Shaping a minibinder against a YjjG family nucleotidase

A lone tyrosine on a strand is the only aromatic residue in the site we are studying. The rest is mostly helix and loop, where aliphatic side chains lie among polar and charged ones. The target is a noncanonical pyrimidine nucleotidase of the YjjG family from Cytophagales, possibly one domain of it.

Target sequence: MLQNIKNAKYNKLKIRHLFFDLDHTLWDFEKNSEICIRQIYEQHKGIFPDNVDFDFFFQKFSSINSAMWNQLDLSLITHDYLRTFRFQKVLQALEIDIDERFSLELNQTLLDLLPHQHHLMDDAFDTLEVLAARDYKMHIISNGYQDIQIKKMKSGGIYHFFDQIITNDIAGARKPEKAIFDFALERANANIENSIMIGDNLIADIEGAKNAGLCTIYFNPELGGNDSENISELKYLLEIL

Starting binder, 70 residues: MTEIERDVKMLGLYVQDAIKQITQFFNAFILGEAGEEATDETYKLFFKLVEKQLERLDKSRKEIEEKLNQ

Backbone model:
């Protein structure tokens, strides 16, 4: 239940454009990547010692991938560095030494598999369906590549909800840079006052959008509850929008 | 909830996120859970990570305090 009815009412009367992050917000990256990483593990099972099962491999992938994306979001590493070295670092953590060329090959395999996965975050489809029926204009702002992100949306069955799909390669900028939010507003024919950013990443989505002047809703399933700016369940958007 | 209450709650979430990110880097790359020995470049990255997190938190704190002092 909303703790602040006046804030929810104000957002409904003013907000007409909803800008969503894709990965971890609508498209279940964790579940979908687990499926892909399992395929990679099985494909290359011969390089793994007996004491490294899939669960251990995936735990290391998830931890290191999350840490490297956070570094990228803070501009501490480049996107090319992450793509080149991510698997090398994961396998090094398991005492398996591979070269950069094989690390890149594994990364390309992941990129080939990932967009075909279809799992959505809980309540994502139903929430989007209701919001569309409420005549909100909905858009994506993502730090991925447009062709890959569109494939994810099509695979998940949610592509048709979105008008503008703004990605790093199309905008020439990435979240949290103000420029990608400005680009998204211009492409959507929206303005700061009638727009809100909804995402799961405190740096890229929330801090970035706030610094660009947008209202924000932080989505994190691990939160202890819901309010008008911080939600643990996507369906709670229907209570505040 | 007042604007200040929201701002303080949001700052708290930023603090939790900063601790998580610093801890993840520390465990993986300083303590060697990623399987490589930390180098001077590893330490420099860690210092930059901590610095950026502190700058973000301090900026948020200053903005909230300015509102309280208005």
């Amino acid at each position: 239940m909303l703790q602040n009815i006046k804030n929810a009412k104000y957002n409904k009367l003013k907000i007409r454009h909803l800008f969503f992050d894709l990965d971890h917000t609508l498209w279940d990256f964790e579940k979908n990547s687990e499926i892909c990483i399992r395929q990679i593990y099985e494909q290359h099972k011969g390089i793994f010692p007996d004491n490294v099962d899939f669960d251990f491999f995936f735990q290391k992938f998830s931890s290191i991938n999350s840490a490297m994306w956070n570094q990228l979001d803070l501009s501490l590493i480049t996107h090319d560095y992450l793509r080149t070295f991510r698997f090398q670092k994961v396998l090094q953590a398991l005492e398996i030494d591979i070269d950069e060329r094989f690390s890149l090959e594994l990364n390309q395999t992941l990129l080939d598999l990932l967009p075909h996965q279809h799992h959505l975050m809980d309540d994502a489809f139903d929430t989007l369906e209701v919001l569309a029926a409420r005549d909100y204009k909905m858009h994506i702002i993502s730090n991925g590549y447009q062709d890959i992100q569109i494939k994810k949306m099509k695979s998940g069955g949610i592509y048709h909800f979105f008008d503008q799909i703004i990605t790093n390669d199309i905008a020439g900028a990435r979240k949290p840079e103000k420029a990608i939010f400005d680009f998204a507003l211009e492409r959507a024919n929206a303005n700061i006052e009638n727009s809100i950013m909804i995402g799961d990443n405190l740096i890229a989505d929330i801090e970035g959008a706030k610094n660009a002047g947008l209202c924000t809703i932080y989505f994190n399933p691990e939160l202890g509850g819901n309010d008008s700016e911080n939600i643990s369940e996507l369906k709670y958007l229907l209570e505040i929008l | 909830m007042t604007e200040i209450e929201r701002d303080v709650k949001m700052l708290g979430l930023y603090v939790q996120d900063a601790i998580k990110q610093i801890t993840q880097f520390f465990n993986a790359f300083i303590l060697g859970e990623a399987g490589e020995e930390a180098t001077d470049e590893t330490y420099k990255l860690f210092f930059k990570l901590v610095e950026k997190q502190l700058e973000r938190l301090d900026k948020s704190r200053k903005e909230i305090e300015e509102k309280l002092n208005q």

All structures and outcomes here are computed with a structural model, so they are plausible but untested by experiment.

The binder has two helices joined by a loop. Helix 1 runs from the target's E229, past Y218 and L202, to N70 and A67. The loop meets the target's K89 and A93, and helix 2 returns over its L76, L74, I203 and E207. Each step makes swaps in the reference, the best design so far, and is compared with it.

Step 1. What happens with R6→W and F29→S, at opposite ends of helix 1?

Prediction: Computed binding goes down sharply. In the reference, R6 forms a salt bridge with the target's E229 and F29 rests on its A67. The variant cannot be placed reliably, and this step alone cannot divide the blame.

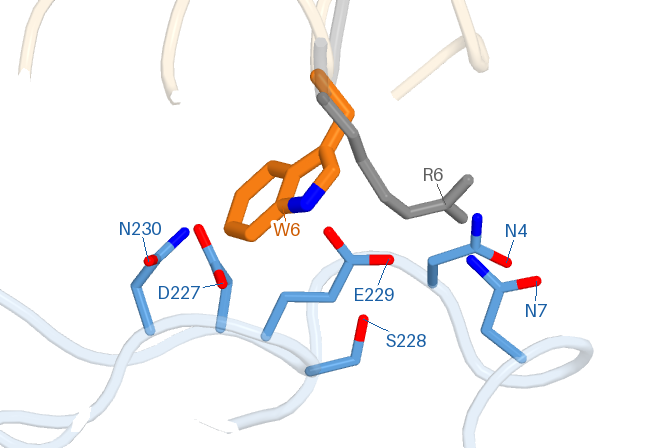
R6→W laid onto the earlier pose, with the old side chain gray, the new one orange and target residues, including D227 and E229, blue. Each close-up shows one of several predicted models, with close polar atoms joined by dashes; the discussion ignores those that don't recur across predictions.

Step 2. What about Q21→Y in helix 1 with R56→M in helix 2?

Prediction: Computed binding stays about level. Y21 lies against the target's N70, as glutamine does. Methionine keeps arginine's packing on target I203 but cannot form its salt bridge to E207, which suggests that the bridge is dispensable.

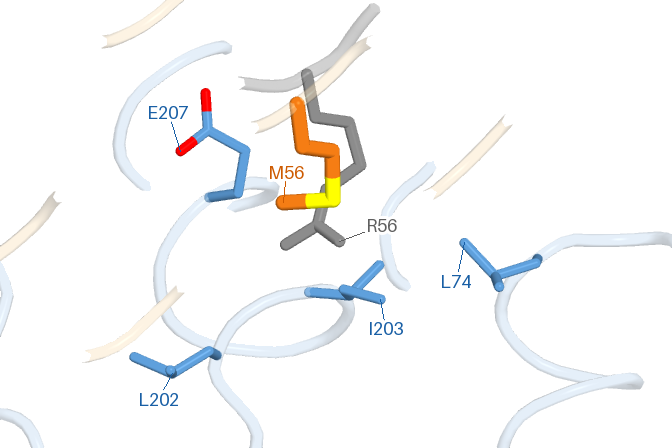
R56→M beside target I203 and E207.

Step 3. How does L49→W in helix 2 fare?

Prediction: The swap is predicted to weaken binding. Leucine only grazes the target's L74 and L76, and the variant has no dependable pose. The large ring may not fit, though the contacts do not establish this.

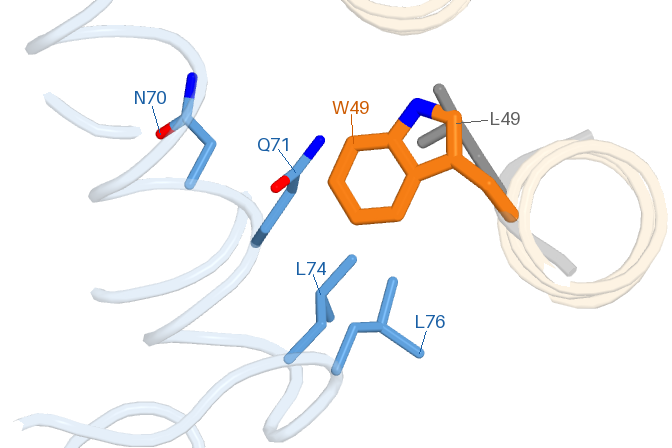
L49→W near target Q71, L74 and L76.

Step 4. What follows from E33→A in the loop together with R56→A?

Prediction: The pair is predicted to be harmless. E33 merely brushes the target's K60 and A93, while R56 engages its I203 and E207. Neither alanine holds a lasting contact, so even the packing at position 56 appears optional.

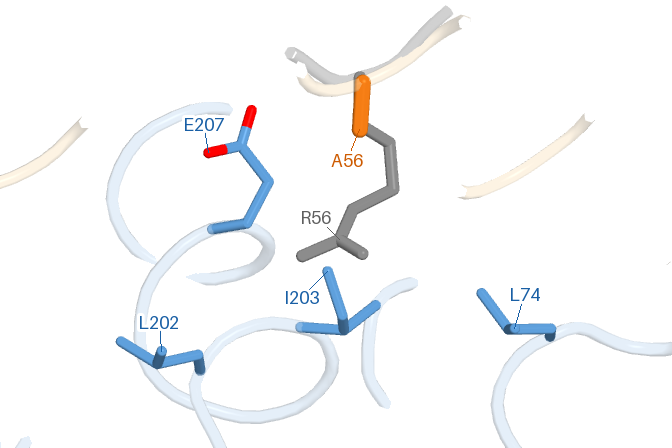
R56→A with target L202, I203 and E207.

Step 5. And if we make R6→V and R56→V?

Prediction: Modelled affinity is about the same. V6 touches the target's E229 and V56 its I203 and E207. Both arginines give up their salt bridges, and such pairs often contribute little where water competes for the charges.

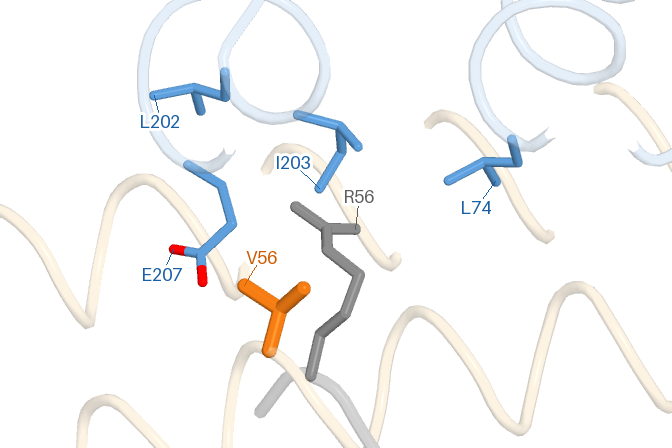
R56→V next to target I203 and E207.

Step 6. What does D17→E do in the middle of helix 1?

Prediction: Computed binding hardly moves. Either acid lies against the target's L202, so the extra methylene preserves both the charge and the partner.

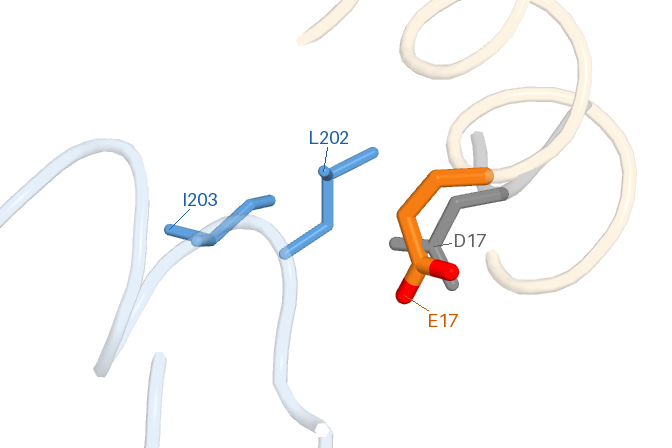
D17→E beside target L202 and I203.

Step 7. What comes of F29→Y with K48→Y, one in each helix?

Prediction: Predicted affinity is much lower. In the reference, F29 contacts the target's A67 and K48 lies along its L76. The model finds no trustworthy placement for the variant, so the tyrosines' contacts are unknown.

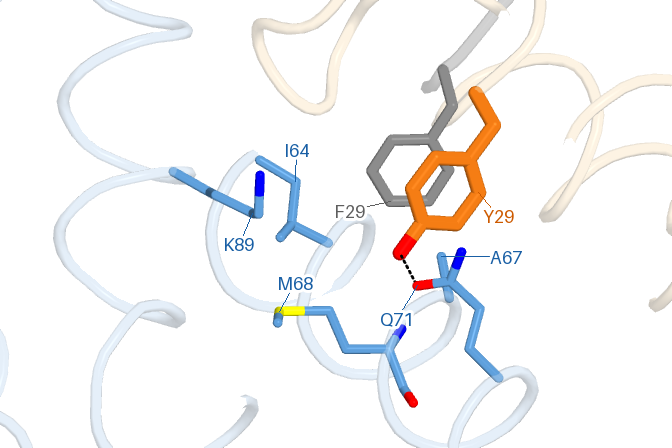
F29→Y among target I64, A67, M68 and Q71.

Step 8. How does R6→V behave alone?

Prediction: It is predicted to be harmless. Valine still touches the target's E229 without the salt bridge, supporting the idea that position 6 does not need a positive charge.

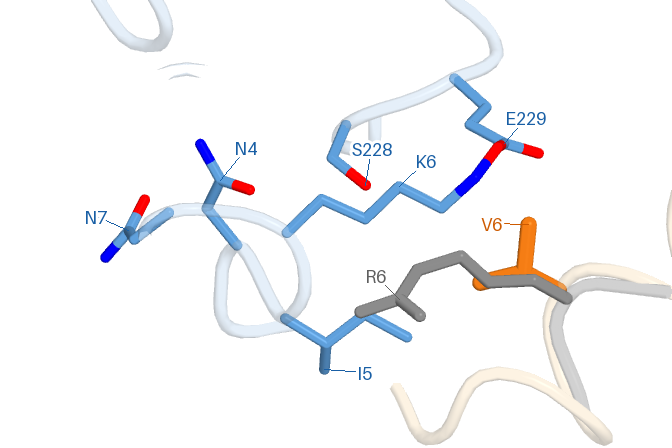
R6→V near target S228 and E229.

Step 9. And F29→Y alone?

Prediction: Computed binding goes down. Phenylalanine rests on the target's A67, and adding just a hydroxyl leaves the pose uncertain. A polar tip may be costly to accommodate against this nonpolar spot.

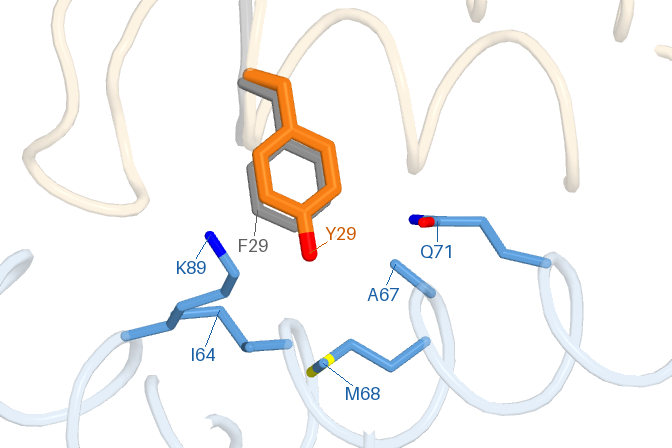
F29→Y with target A67, M68 and K89.

Step 10. What is the effect of Q21→D?

Prediction: Modelled binding is essentially unchanged. Aspartate keeps the packing against the target's N70 and adds a hydrogen bond to it. That bond may simply replace one with water, for no net gain.

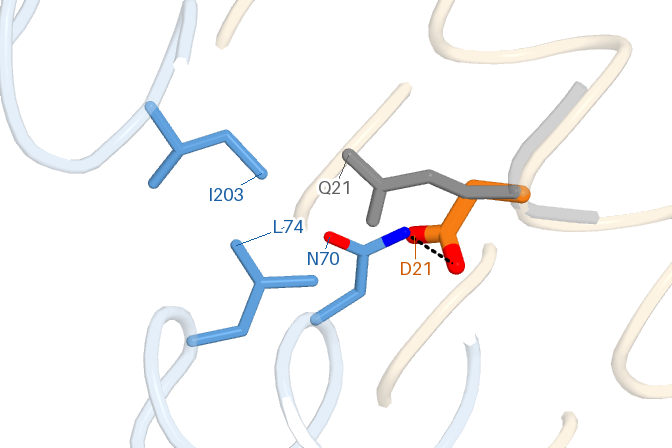
Q21→D beside target N70 and L74.

Step 11. What does F29→A do?

Prediction: It is predicted to be harmful. The ring that meets the target's A67 is gone, and no reliable pose emerges. Since alanine and tyrosine both lose ground, position 29 seems to need both the size and the nonpolar character of phenylalanine.

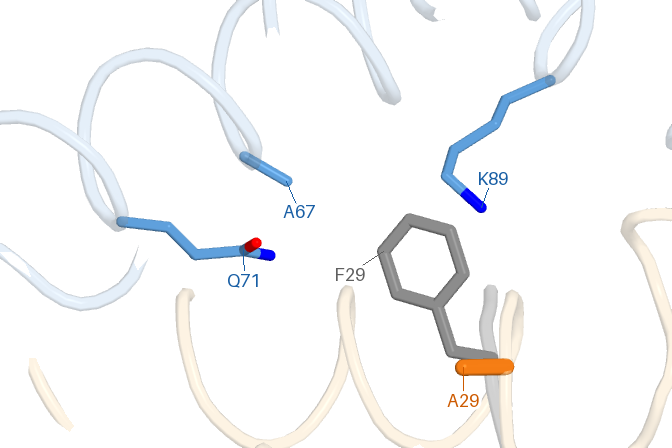
F29→A near target A67, Q71 and K89.

Step 12. How does K48→Y fare by itself?

Prediction: Predicted affinity is lower. Lysine's flexible chain lies on the target's L76, and a rigid ring may fit less well, though the variant's placement is too uncertain to tell. Each swap from step 7 is thus unfavorable alone.

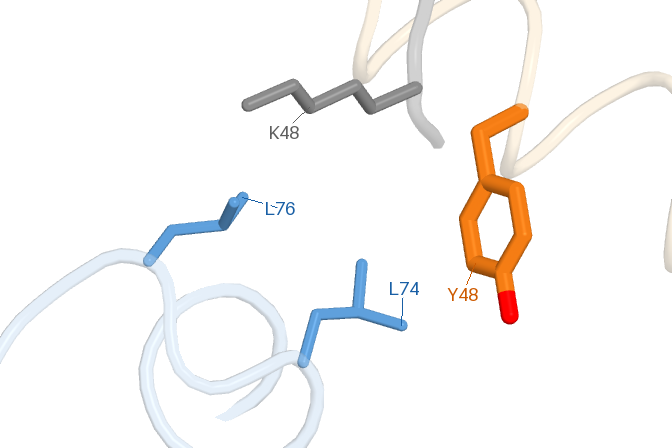
K48→Y beside target L74 and L76.

Step 13. What about A34→W in the loop?

Prediction: Computed binding holds roughly steady. The backbone hydrogen bond from A34 to the target's A93 disappears, and tryptophan finds no lasting partner. New packing between binder L45 and target I77 may compensate. The starting design is still the reference.

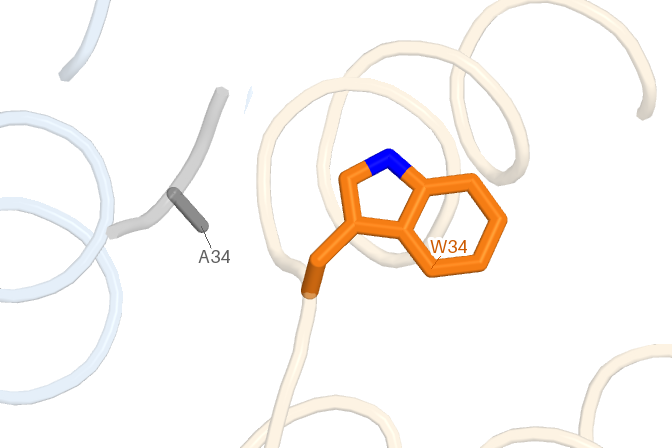
A34→W, with the old binder laid onto the new pose and no target residue close enough to draw.

Step 14. What happens with A28→L, late in helix 1?

Prediction: The swap is predicted to strengthen binding. Alanine has no stable contact, whereas leucine reaches the target's I64, and this meeting of nonpolar side chains probably explains the gain. Binder Q24 also picks up target A67 and the backbone of S63, while binder K48 and K52 lose some contact. L28 enters the reference.

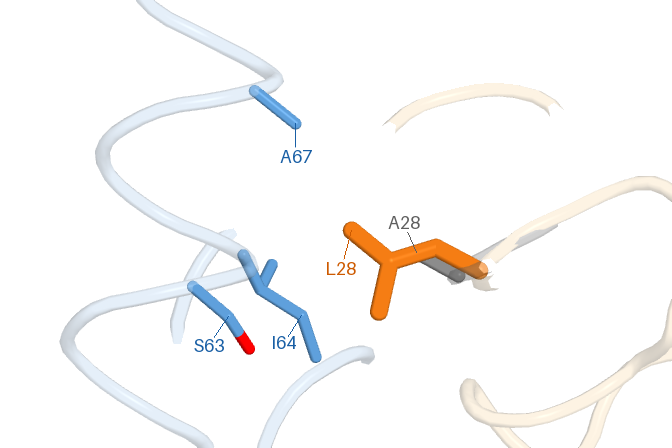
A28→L with target S63, I64 and A67.

Step 15. What does Y14→Q in helix 1 do?

Prediction: Computed binding goes up. Tyrosine leans on the target's L202, while glutamine hydrogen-bonds to its E207, an amide being a suitable donor for a carboxylate. Binder M10 now packs against target L202 and I206, perhaps making up for the missing ring. Q14 is carried forward with L28.

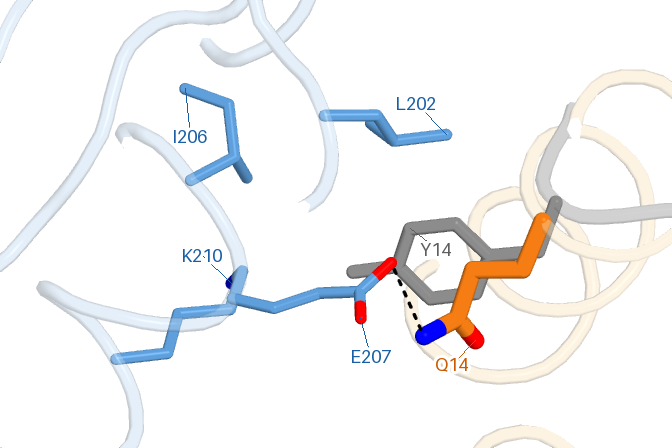
Y14→Q among target L202, I206, E207 and K210.

Step 16. What follows from E3→Q in helix 1 and Q53→H in helix 2?

Prediction: Predicted affinity is higher. E3 has no steady partner, but neutral Q3 hydrogen-bonds to the target's E229, plausibly because like charges no longer repel. Q53 only skims the target's L74 and I203, whereas H53 settles against L74, as does binder L49. Either swap or both could be responsible, and both join the reference.

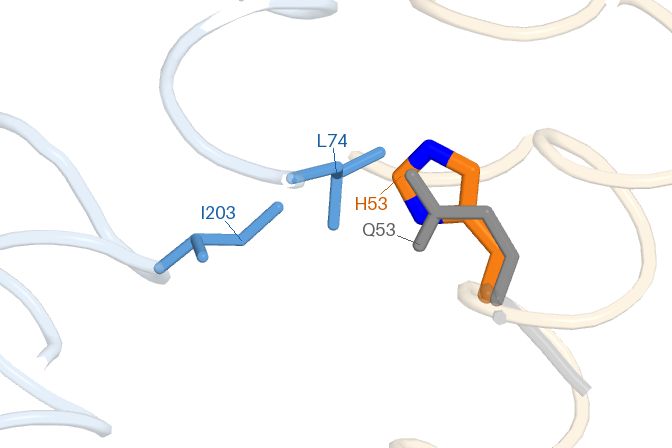
Q53→H near target L74 and I203.

Step 17. How about D17→K in helix 1 with G35→Y in the loop?

Prediction: The pair is predicted to weaken binding greatly. Lysine keeps aspartate's contact with the target's L202. Where glycine only brushes target Q92 and A93, Y35 makes a backbone hydrogen bond to Q92 and lies against A93 and E95. These contacts do not explain the loss. Reversing a charge or replacing a flexible glycine could be costly, but neither is tested alone. The reference stands.

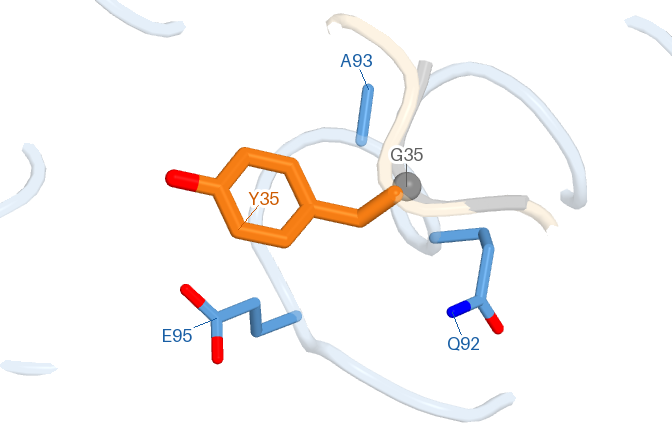
G35→Y beside target Q92, A93 and E95.

Step 18. What comes of Q21→I in helix 1 with L45→W in helix 2?

Prediction: Computed binding goes down. I21 still touches the target's N70, while position 45 trades target L76 for I77 and Y81. Binder Q24 loses its hydrogen bond to N70 and gains one to the backbone of A67. These exchanges may be unfavorable, but we cannot assign the loss to either swap, and neither is kept.

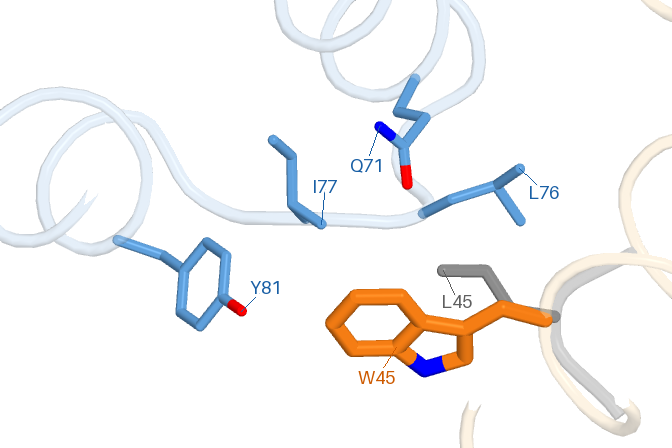
L45→W with target L76, I77 and Y81.

The best design overall is that of step 16, carrying E3→Q, Y14→Q, A28→L and Q53→H. Its predicted affinity is much higher than the start's, and its interface is modelled with confidence.

Final sequence: MTQIERDVKMLGLQVQDAIKQITQFFNLFILGEAGEEATDETYKLFFKLVEKHLERLDKSRKEIEEKLNQ

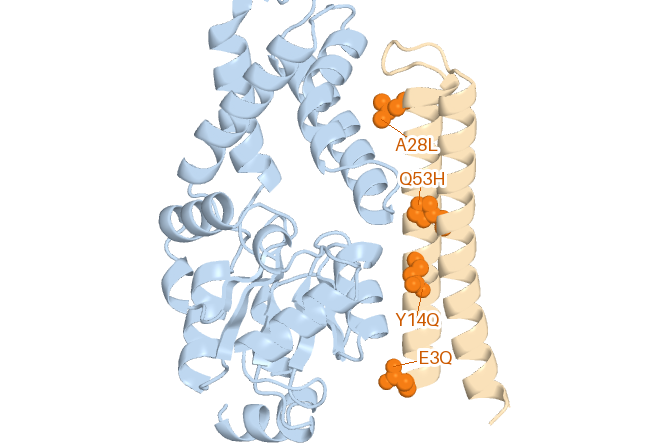
The whole final complex, with the target pale blue, the binder pale orange and the side chains that differ from the start as orange spheres.

So what does this target want from a binder? On helix 1, the predictions favor a leucine at 28, long enough to reach the target's I64, and a glutamine at 14 to hydrogen-bond with its E207. They also favor keeping phenylalanine at 29, although it is not among the final design's main contacts. Glutamine at 3, facing target E229, and histidine at 53, on target L74, are favored as a pair.

Around these positions, the modelled interface uses binder M10 and L13 to cover the target's L202 and Y218, and binder Q24 to hydrogen-bond with its S63 and N70, though none of these is varied. On helix 2, the aliphatic chains of L45, K48, L49 and K52 gather around the target's L74 and L76.

The predictions tolerate losing the salt bridges at binder positions 6 and 56. They argue against tyrosine or alanine at 29, tyrosine at 48 and tryptophan at 49, and against the combinations W6 with S29, K17 with Y35, and I21 with W45.